The target was TsaE, a tRNA threonylcarbamoyladenosine biosynthesis protein from Actinomycetes.

Target sequence: MPRSTGCWSGRARSNRKGASRNRRWWVAERQERVLPTVEDTEALGRELAAGLRAGDLVVLDGPLGAGKTALTRGIAAGLGVQGRVSSPTFIIARQHRAGQRDGADPVPLVHVDAYRLSGDLDELDALDLDTDLNQAVVVVEWGRGVVEHLTDRHLRVLLSREPDSEVRTAVWEWVD

Starting minibinder: SIMDTLYDAYKEAKRQGLSGSFIYAATEAEDAVEENENGKPLSEMSDEEIKEAYLKAAKRVSQ

Co-folded model of the target and the binder:
Amino acid sequence: MPRSTGCWSGRARSNRKGASRNRRWWVAERQERVLPTVEDTEALGRELAAGLRAGDLVVLDGPLGAGKTALTRGIAAGLGVQGRVSSPTFIIARQHRAGQRDGADPVPLVHVDAYRLSGDLDELDALDLDTDLNQAVVVVEWGRGVVEHLTDRHLRVLLSREPDSEVRTAVWEWVD
Amino acid sequence: SIMDTLYDAYKEAKRQGLSGSFIYAATEAEDAVEENENGKPLSEMSDEEIKEAYLKAAKRVSQ
């Protein structure tokens, strides 16, 4: 074991202020909100939509009944897309055409429910989501561990509920 | 599965020169089938019927 004292090599000896180089947009800002009602969940979705644009991936995580589809309805409303939003059926994915959007360029929404993919990357590849990410916002329910490789960054949202409560909680952050 | 059959139709549509999103065309195919009062849902269709529904939708969305 050498005594690395007096070693002149490299940055290994640096007393750099590396932590101070992490600027606000590189450091994921984690936010949290208590959602007493389904309307509060949908309102959060509208709020999140204001920061979304074509190419953005939203990954929704949380147990059954935690409000993932309600949040997706809110996002869809905030994007101004057309059509009713419900859980996709046999196709596991649906596109909603762009509509009127206040203060931003119109964008379609692709809504995916990855619950039934069972982590099968071949079925994921069959959806051809890279095509849609060029021109749409993509929201994936049950997407944790499945879709994050598709983009350089994504919006992660974790929804939870306490046992014996109708109240939900959301935690979200951009992840690079 | 229905998704596998739709994806095979997507590959055929590309061979026919139809470019476009798989998910968009599949969405349109499902919606068109549900609007048919005397039709059956995709879950009751044959592979050939599903492929035909997809190709019709793919032509609409590619225009």
């Amino acid at each position: 074991m050498p005594r690395s004292t007096g070693c002149w090599s490299g940055r290994a000896r640096s007393n750099r202020k590396g932590a101070s180089r992490n600027r606000r947009w590189w450091v994921a800002e984690r936010q949290e909100r208590v959602l007493p009602t389904v309307e509060d969940t949908e309102a959060l979705g509208r709020e999140l939509a204001a920061g979304l644009r074509a190419g953005d991936l939203v990954v929704l995580d949380g147990p059954l009944g935690a409000g993932k589809t309600a949040l997706t309805r809110g996002i869809a409303a905030g994007l101004g897309v057309q059509g009713r939003v419900s859980s996709p059926t046999f196709i596991i994915a649906r596109q909603h055409r762009a509509g009127q959007r206040d203060g931003a360029d119109p964008v379609p929404l692709v809504h995916v429910d990855a619950y039934r993919l069972s982590g099968d990357l071949d079925e994921l590849d069959a959806l051809d989501l890279d095509t849609d990410l060029n021109q749409a916002v993509v929201v994936v329910e049950w997407g944790r561990g499945v879709v994050e490789h598709l983009t350089d960054r994504h919006l992660r949202v974790l929804l939870s509920r306490e046992p014996d409560s109708e109240v939900r909680t959301a935690v979200w952050e951009w992840v690079d | 599965s229905i998704m596998d059959t739709l994806y095979d139709a997507y590959k055929e549509a590309k061979r026919q020169g139809l470019s476009g999103s798989f998910i968009y065309a599949a969405t349109e195919a499902e919606d068109a089938v549900e609007e048919n009062e005397n039709g059956k849902p995709l879950s009751e269709m044959s592979d050939e019927e599903i492929k035909e529904a997809y190709l019709k939708a793919a032509k609409r969305v590619s225009q």

Every structure and binding outcome here was predicted by computer rather than measured.

## Variant 1: I23L/E30D

On the binder's second helix, I23 nestled among target residues A93, R94, Q95, V110 and L127. Binder E30 hydrogen-bonded to target T89, touched I91 and formed a salt bridge with R94.

I23L/E30D was predicted to make binding less potent than in the starting design, which remained the running best. No reliable binding pose emerged. Both mutations preserved side-chain chemistry, so branching at 23 or reach at 30 may have mattered.

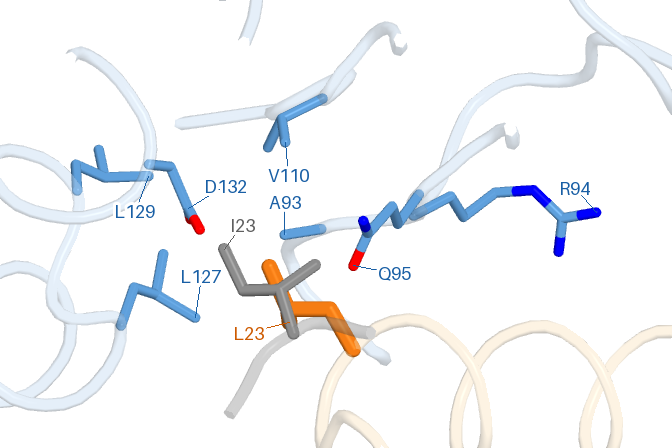
I23L near target A93, R94, Q95, V110 and L127, with the old side chain in gray, the new one in orange and target residues in blue. In every panel, a dashed line is a polar contact in that particular model; the text counts only contacts that most of the models share.

## Variant 2: I2F/Y7F

In the binder's first helix, I2 rested on target F90 and Y7 on target A126. Both became phenylalanine.

This variant performed worse than the running best in the prediction and was dropped. Its placement was uncertain, leaving extra bulk at 2 and the missing hydroxyl at 7 as possible causes.

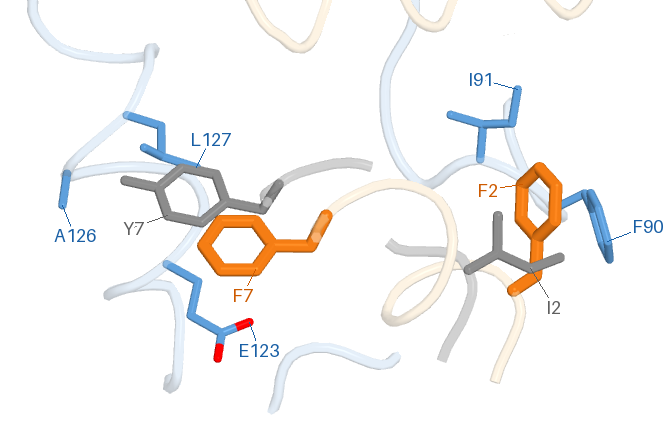
I2F/Y7F with target F90, I91, E123, A126 and L127.

## Variant 3: A26N/S43I

Binder A26, in the second helix, lay against target I91, while the binder's loop residue S43 touched target F90.

With A26N/S43I in the sequence, predicted affinity was far lower, and no dependable pose was found. Asparagine may have been too large and polar for a close fit against isoleucine, though the loop mutation could also have contributed.

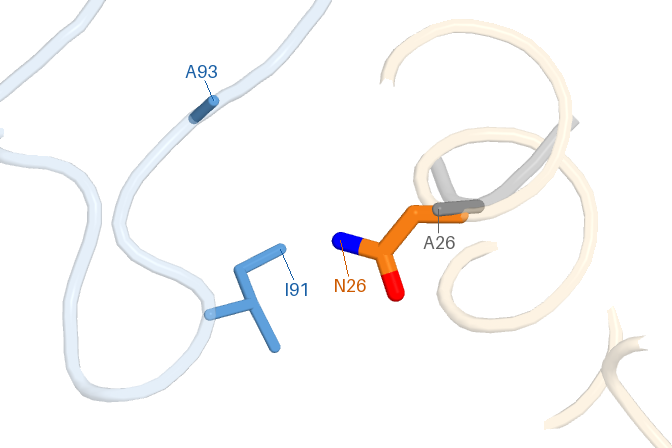
A26N beside target I91 and A93.

## Variant 4: S21R/D31E

S21, in a binder loop, hydrogen-bonded to target D132. Binder D31, on the second helix, made a salt bridge with target R94.

Modelled binding was severely impaired for S21R/D31E, with no clear docking arrangement. Both new charges complemented the old partners, so the longer side chains may simply have fitted badly.

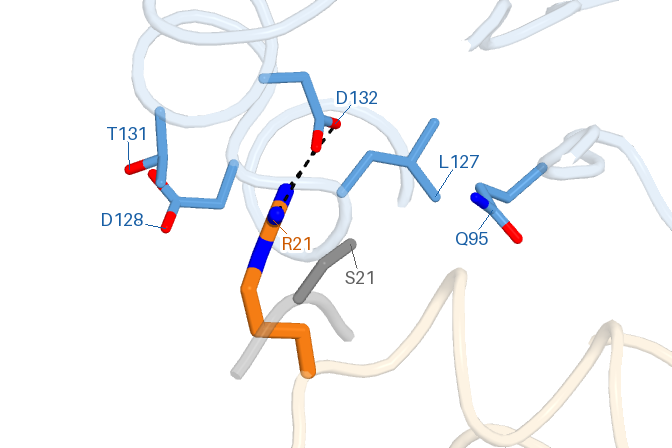
S21R near target D128, T131 and D132.

## Variant 5: Y7E/T27V

Binder Y7 leaned on target A126. Binder T27, in the second helix, touched target R94 and hydrogen-bonded to the backbone of Q95.

Y7E/T27V was expected to leave the binder far less potent at binding, and its pose was unresolved. Valine resembles threonine in shape but lacks the hydroxyl for hydrogen bonding, while glutamate put a charge where a ring had been. Either could explain the loss.

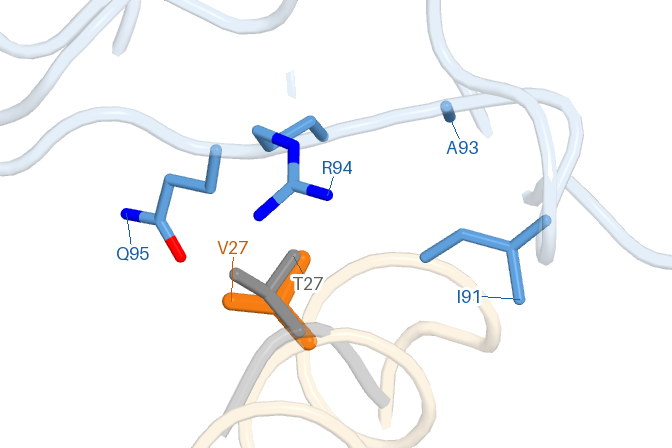
T27V with target I91, A93, R94 and Q95.

## Variant 6: I23D/T27E

This pair made two binder positions acidic: I23, whose target partners included A93, V110 and L127, and T27, which met target R94 and Q95.

The variant fared far worse than the running best in the modelling and could not be placed reliably. Burying aspartate among nonpolar groups was probably costly, although its effect could not be separated from that of T27E.

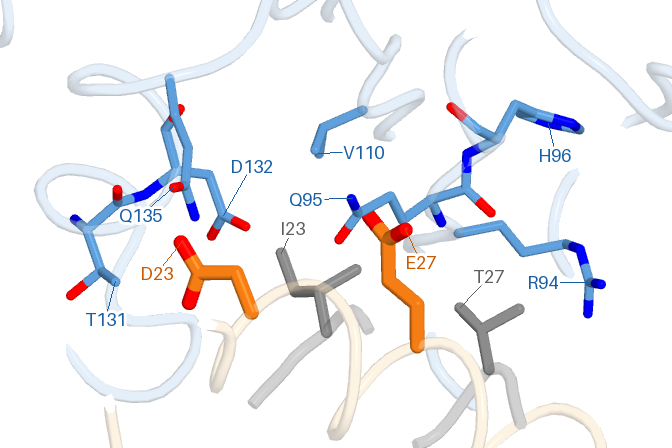
I23D/T27E laid onto the earlier design's pose, near target R94, Q95, V110 and D132.

## Variant 7: S21D/I23E

Binder S21, the hydrogen-bond partner of target D132, became aspartate. Binder I23, seated against target V110 and L127, became glutamate.

Computed affinity was much lower once both were present. There was no trustworthy pose, but two new negative charges near target D128 and D132 could have caused repulsion on top of lost hydrophobic packing.

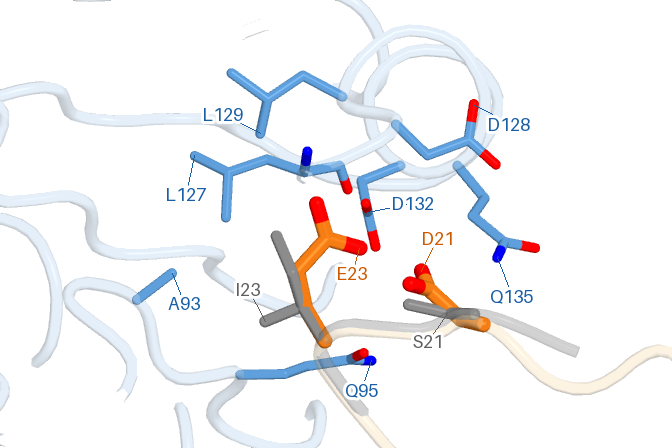
S21D/I23E overlaid on the earlier design's pose, with target L127, D128 and D132.

## Variant 8: F22L/E52D

Binder F22, at the start of the second helix, pressed against target L127. E52, in the binder's third helix, had no consistent target contact.

Predicted binding improved, and F22L/E52D became the running best. L22 only grazed target A126 and L127, while D52 still had no steady partner. The smaller leucine might have let neighboring residues settle better, but the contacts did not explain the gain, and neither mutation was tested alone.

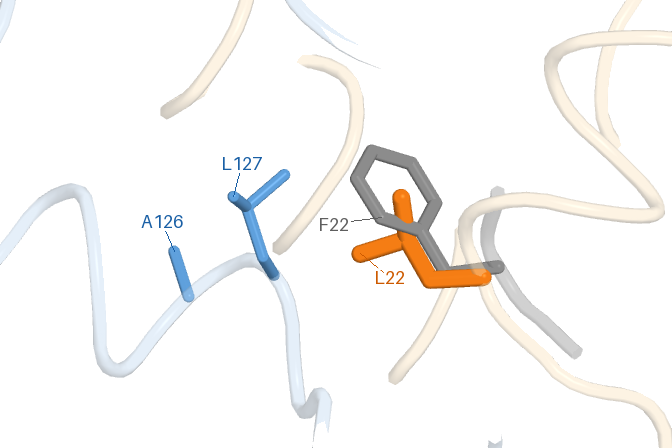
F22L beside target A126 and L127.

## Variant 9: L22K/L42S

Two binder leucines were replaced: the new L22, which brushed target A126 and L127, and L42, a loop residue resting on target F90.

L22K/L42S was predicted to render binding far less potent, so both leucines stayed. The complex was poorly defined. Serine probably covered F90 less well, and lysine may have been ill suited to nonpolar neighbors.

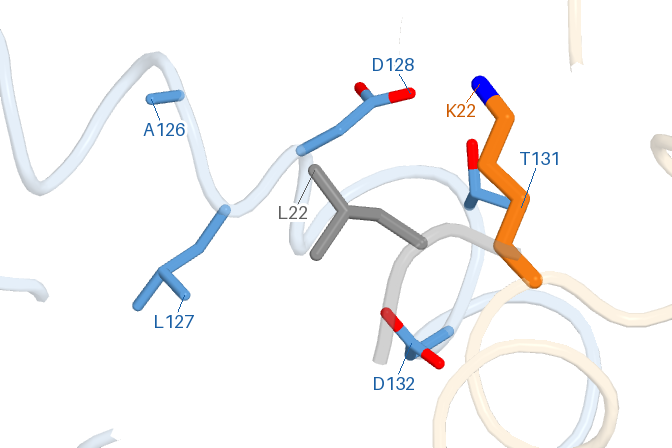
L22K laid onto the earlier design's pose, near target A126, L127 and D128.

## Variant 10: E30K/S43Y

In the running best, binder E30 formed a salt bridge with target R94, while binder S43 no longer had a steady target contact.

E30K/S43Y performed far worse in the prediction and gave no convincing pose. Reversing the charge plausibly turned attraction to R94 into repulsion, with the bulky tyrosine a second possible cause.

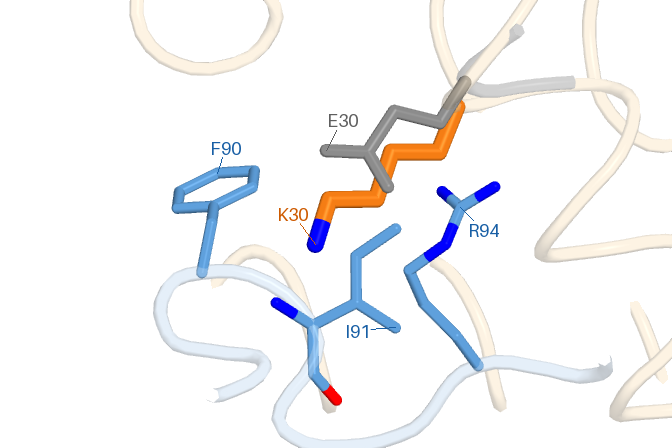
E30K overlaid on the earlier design's pose, with target F90, I91 and R94.

## Variant 11: Y7W/I23W

Tryptophan replaced both binder Y7, which touched target A126, and binder I23, which now met target A93, R94, V110, L127 and D132.

With these mutations, expected affinity fell steeply, and the binder's position was uncertain. A double ring may have been too large for the space around position 23, although crowding at 7 was also possible.

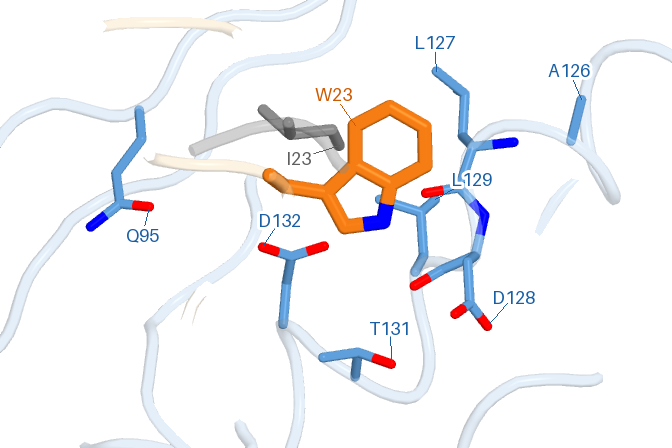
I23W laid onto the earlier design's pose, among target Q95, L127, D128 and D132.

## Variant 12: E28I

This single mutation replaced binder E28, a second-helix residue that formed a salt bridge with target R97.

Modelled binding was badly impaired, and no reliable pose emerged. Here the loss belonged to one mutation. Isoleucine cannot pair with arginine's charge, which suggested that the salt bridge was an important part of the interface.

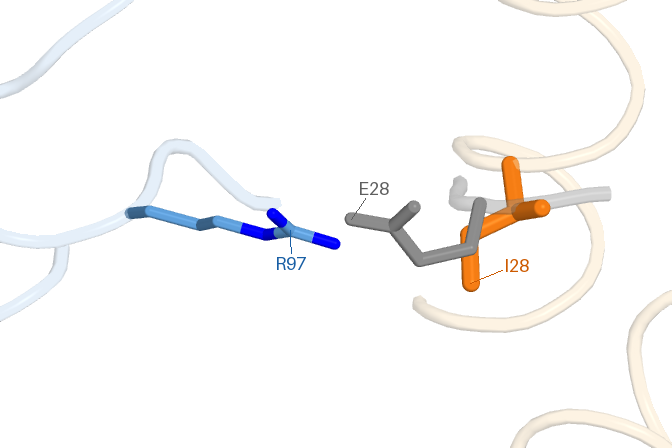
E28I beside target R97.

## Variant 13: V33I/N38D

Neither V33, in the binder's second helix, nor N38, in the following loop, touched the target consistently.

V33I/N38D outperformed the running best in the prediction and took its place, joining F22L/E52D. Neither new residue gained a steady target contact, so any explanation was indirect. Better packing within the binder or a more favorable loop shape were both conceivable.

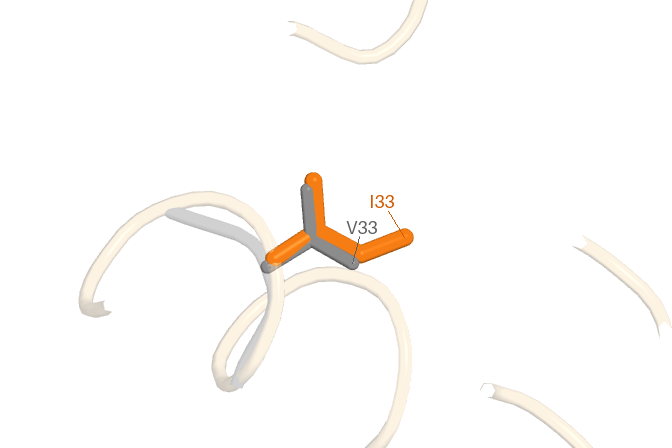
V33I, with no target residue close enough to be drawn.

## Variant 14: Y24D/E28D

On the binder's second helix, Y24 lay against target Q95 and hydrogen-bonded to R97, the same arginine that paired with binder E28.

Once both became aspartate, predicted affinity was far lower, with no well-defined pose. Negative charge near R97 was apparently not enough: aspartate offered neither tyrosine's broad surface nor glutamate's reach.

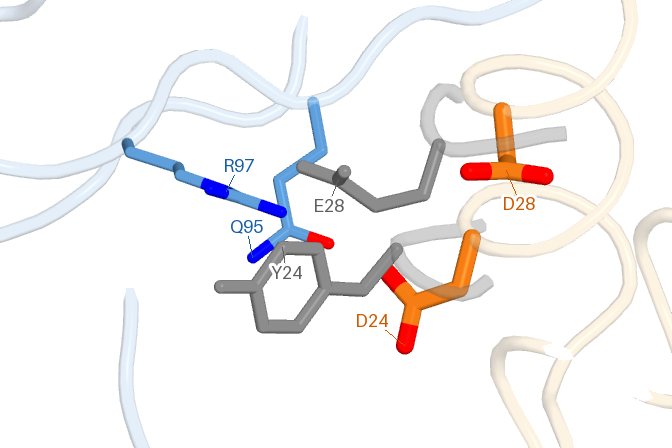
Y24D/E28D with target Q95 and R97.

## Variant 15: A29L

Binder A29, a second-helix residue with no regular target contact, was enlarged to leucine.

Computed binding was greatly impaired. L29 only skimmed target I91, but contacts shifted elsewhere. Binder E30 moved from target F90 to I91, binder L42 gained I91, and binder S43 gained F90. Meanwhile, binder M3 lost target A126 and binder L6 lost F90. The added bulk may have nudged the first helix out of its preferred position.

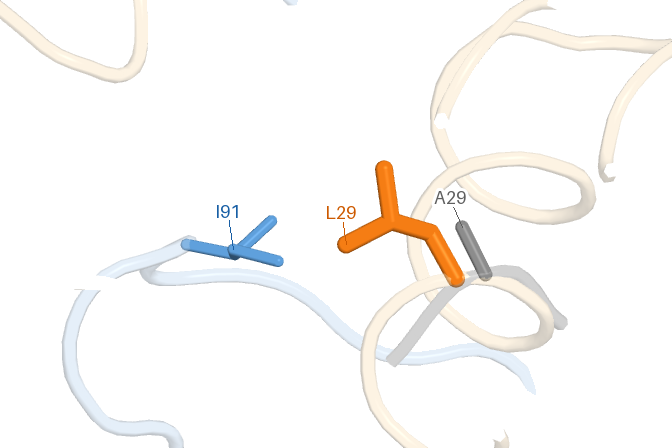
A29L beside target I91.

## Variant 16: Y10H

Y10, on the binder's first helix, rested against target D128 and hydrogen-bonded to it.

Y10H was predicted to make the binder more potent at binding, and it was carried into the running best. H10 made only glancing contact with D128, so the contacts did not account for the gain. Perhaps the larger tyrosine cost more to accommodate than its hydrogen bond returned.

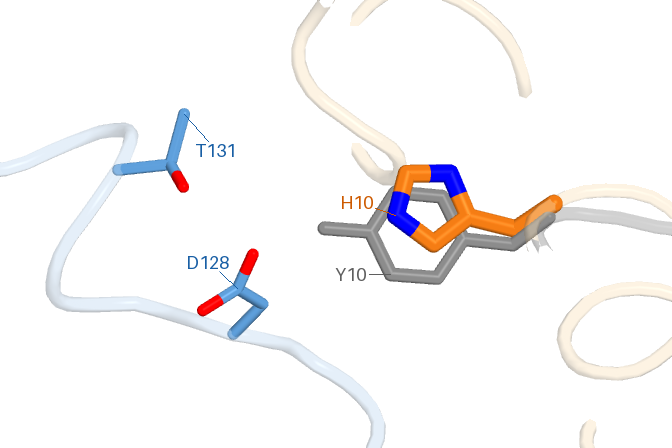
Y10H near target D128 and T131.

## Variant 17: Y24N/E30W

Binder Y24 now touched target Q95, while binder E30 lay against target F90 and formed its salt bridge with R94.

Y24N/E30W performed far worse than the running best in the modelling. N24 still met Q95 and W30 still met F90, but the salt bridge was gone. Binder T27 gained contact with target R94, while binder L6 and A26 lost target F90 and I91, respectively. The missing charge pair was a likely contributor, though the smaller residue at 24 could also have mattered.

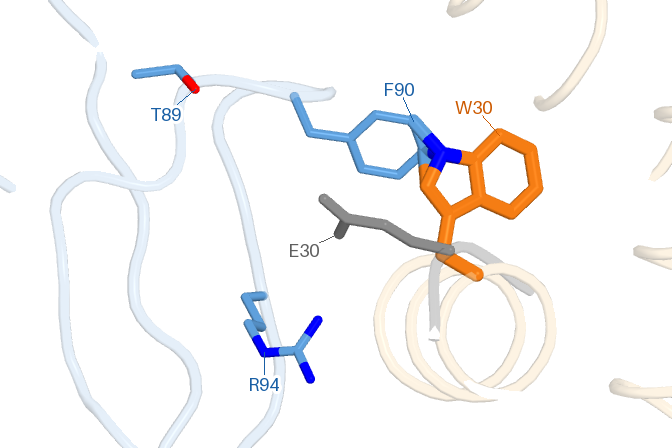
E30W with target T89, F90 and R94.

## Variant 18: I23D/E30M

Binder I23 sat among target A93, R94, V110 and L127, and binder E30 engaged target F90 and R94.

With I23D/E30M in place, expected affinity was much lower, and no credible pose was found. The pair probably mismatched both sites, adding charge to a largely hydrophobic patch and removing it from a salt bridge.

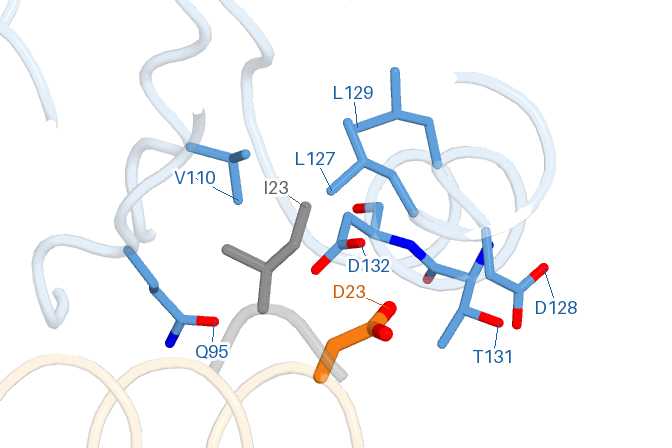
I23D overlaid on the earlier design's pose, near target V110, L127, D128 and D132.

## Variant 19: M3E/L6F

On the binder's first helix, M3 stretched across target I91, E123, A126 and L127, while L6 touched target F90.

Predicted binding was sharply impaired for M3E/L6F, and the running best stood. E3 touched target F90 and I91 and formed a salt bridge with R116, while F6 met I91. Binder Y7 and L22 picked up target E123 and L127, respectively. These new contacts apparently could not make up for losing methionine's flexible, nonpolar fit or accommodating a ring at 6.

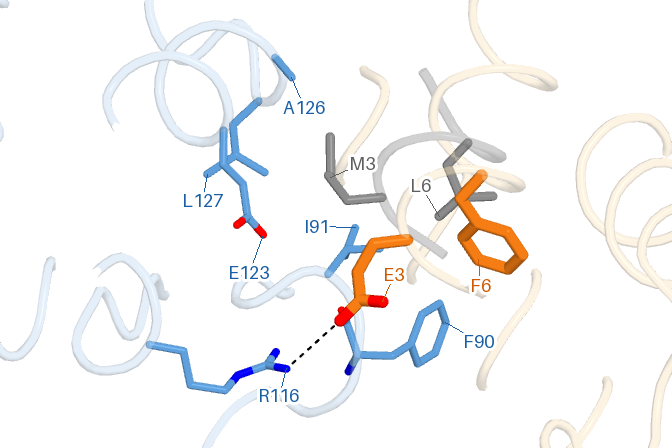
M3E/L6F with target F90, I91, R116, E123, A126 and L127.

## The resulting design

The best design overall carried Y10H/F22L/V33I/N38D/E52D and was predicted to bind far better than the starting minibinder.

Final sequence: SIMDTLYDAHKEAKRQGLSGSLIYAATEAEDAIEENEDGKPLSEMSDEEIKDAYLKAAKRVSQ

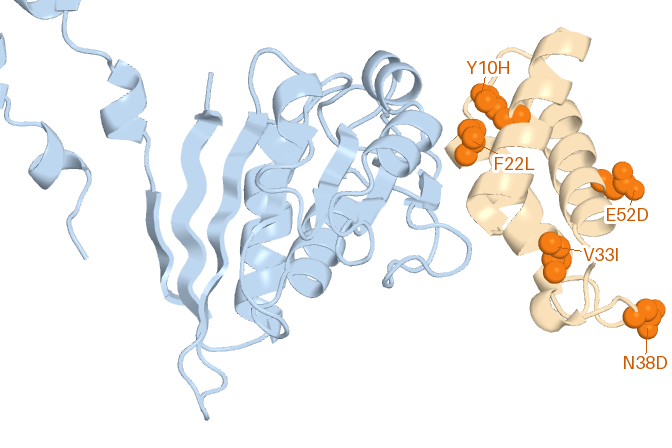
The final complex, with the target in pale blue, the binder in pale orange and side chains that differ from the start as orange spheres.

## What TsaE wanted from a binder

The predictions favored a closely fitted hydrophobic center: binder I23 against target A93, V110 and L127, and a small A26 against target I91. Binder I2, L6 and L42 covered target F90, while binder M3 and Y7 reached the target helix around A126.

Around that center, they favored polar groups with suitable charge and length. Binder E28 paired with target R97, and binder E30 and D31 with target R94. Binder S21 hydrogen-bonded to target D132, and binder T27 to the backbone of target Q95, a residue also covered by binder Y24. Of these preferences, only E28 was tested alone.

The predicted gains came from modest mutations at the rim or away from the interface, including the smaller H10. The modelling argued against charge or large rings at 23, extra bulk at 29, and removing or resizing the acidic side chains that faced the target's arginines.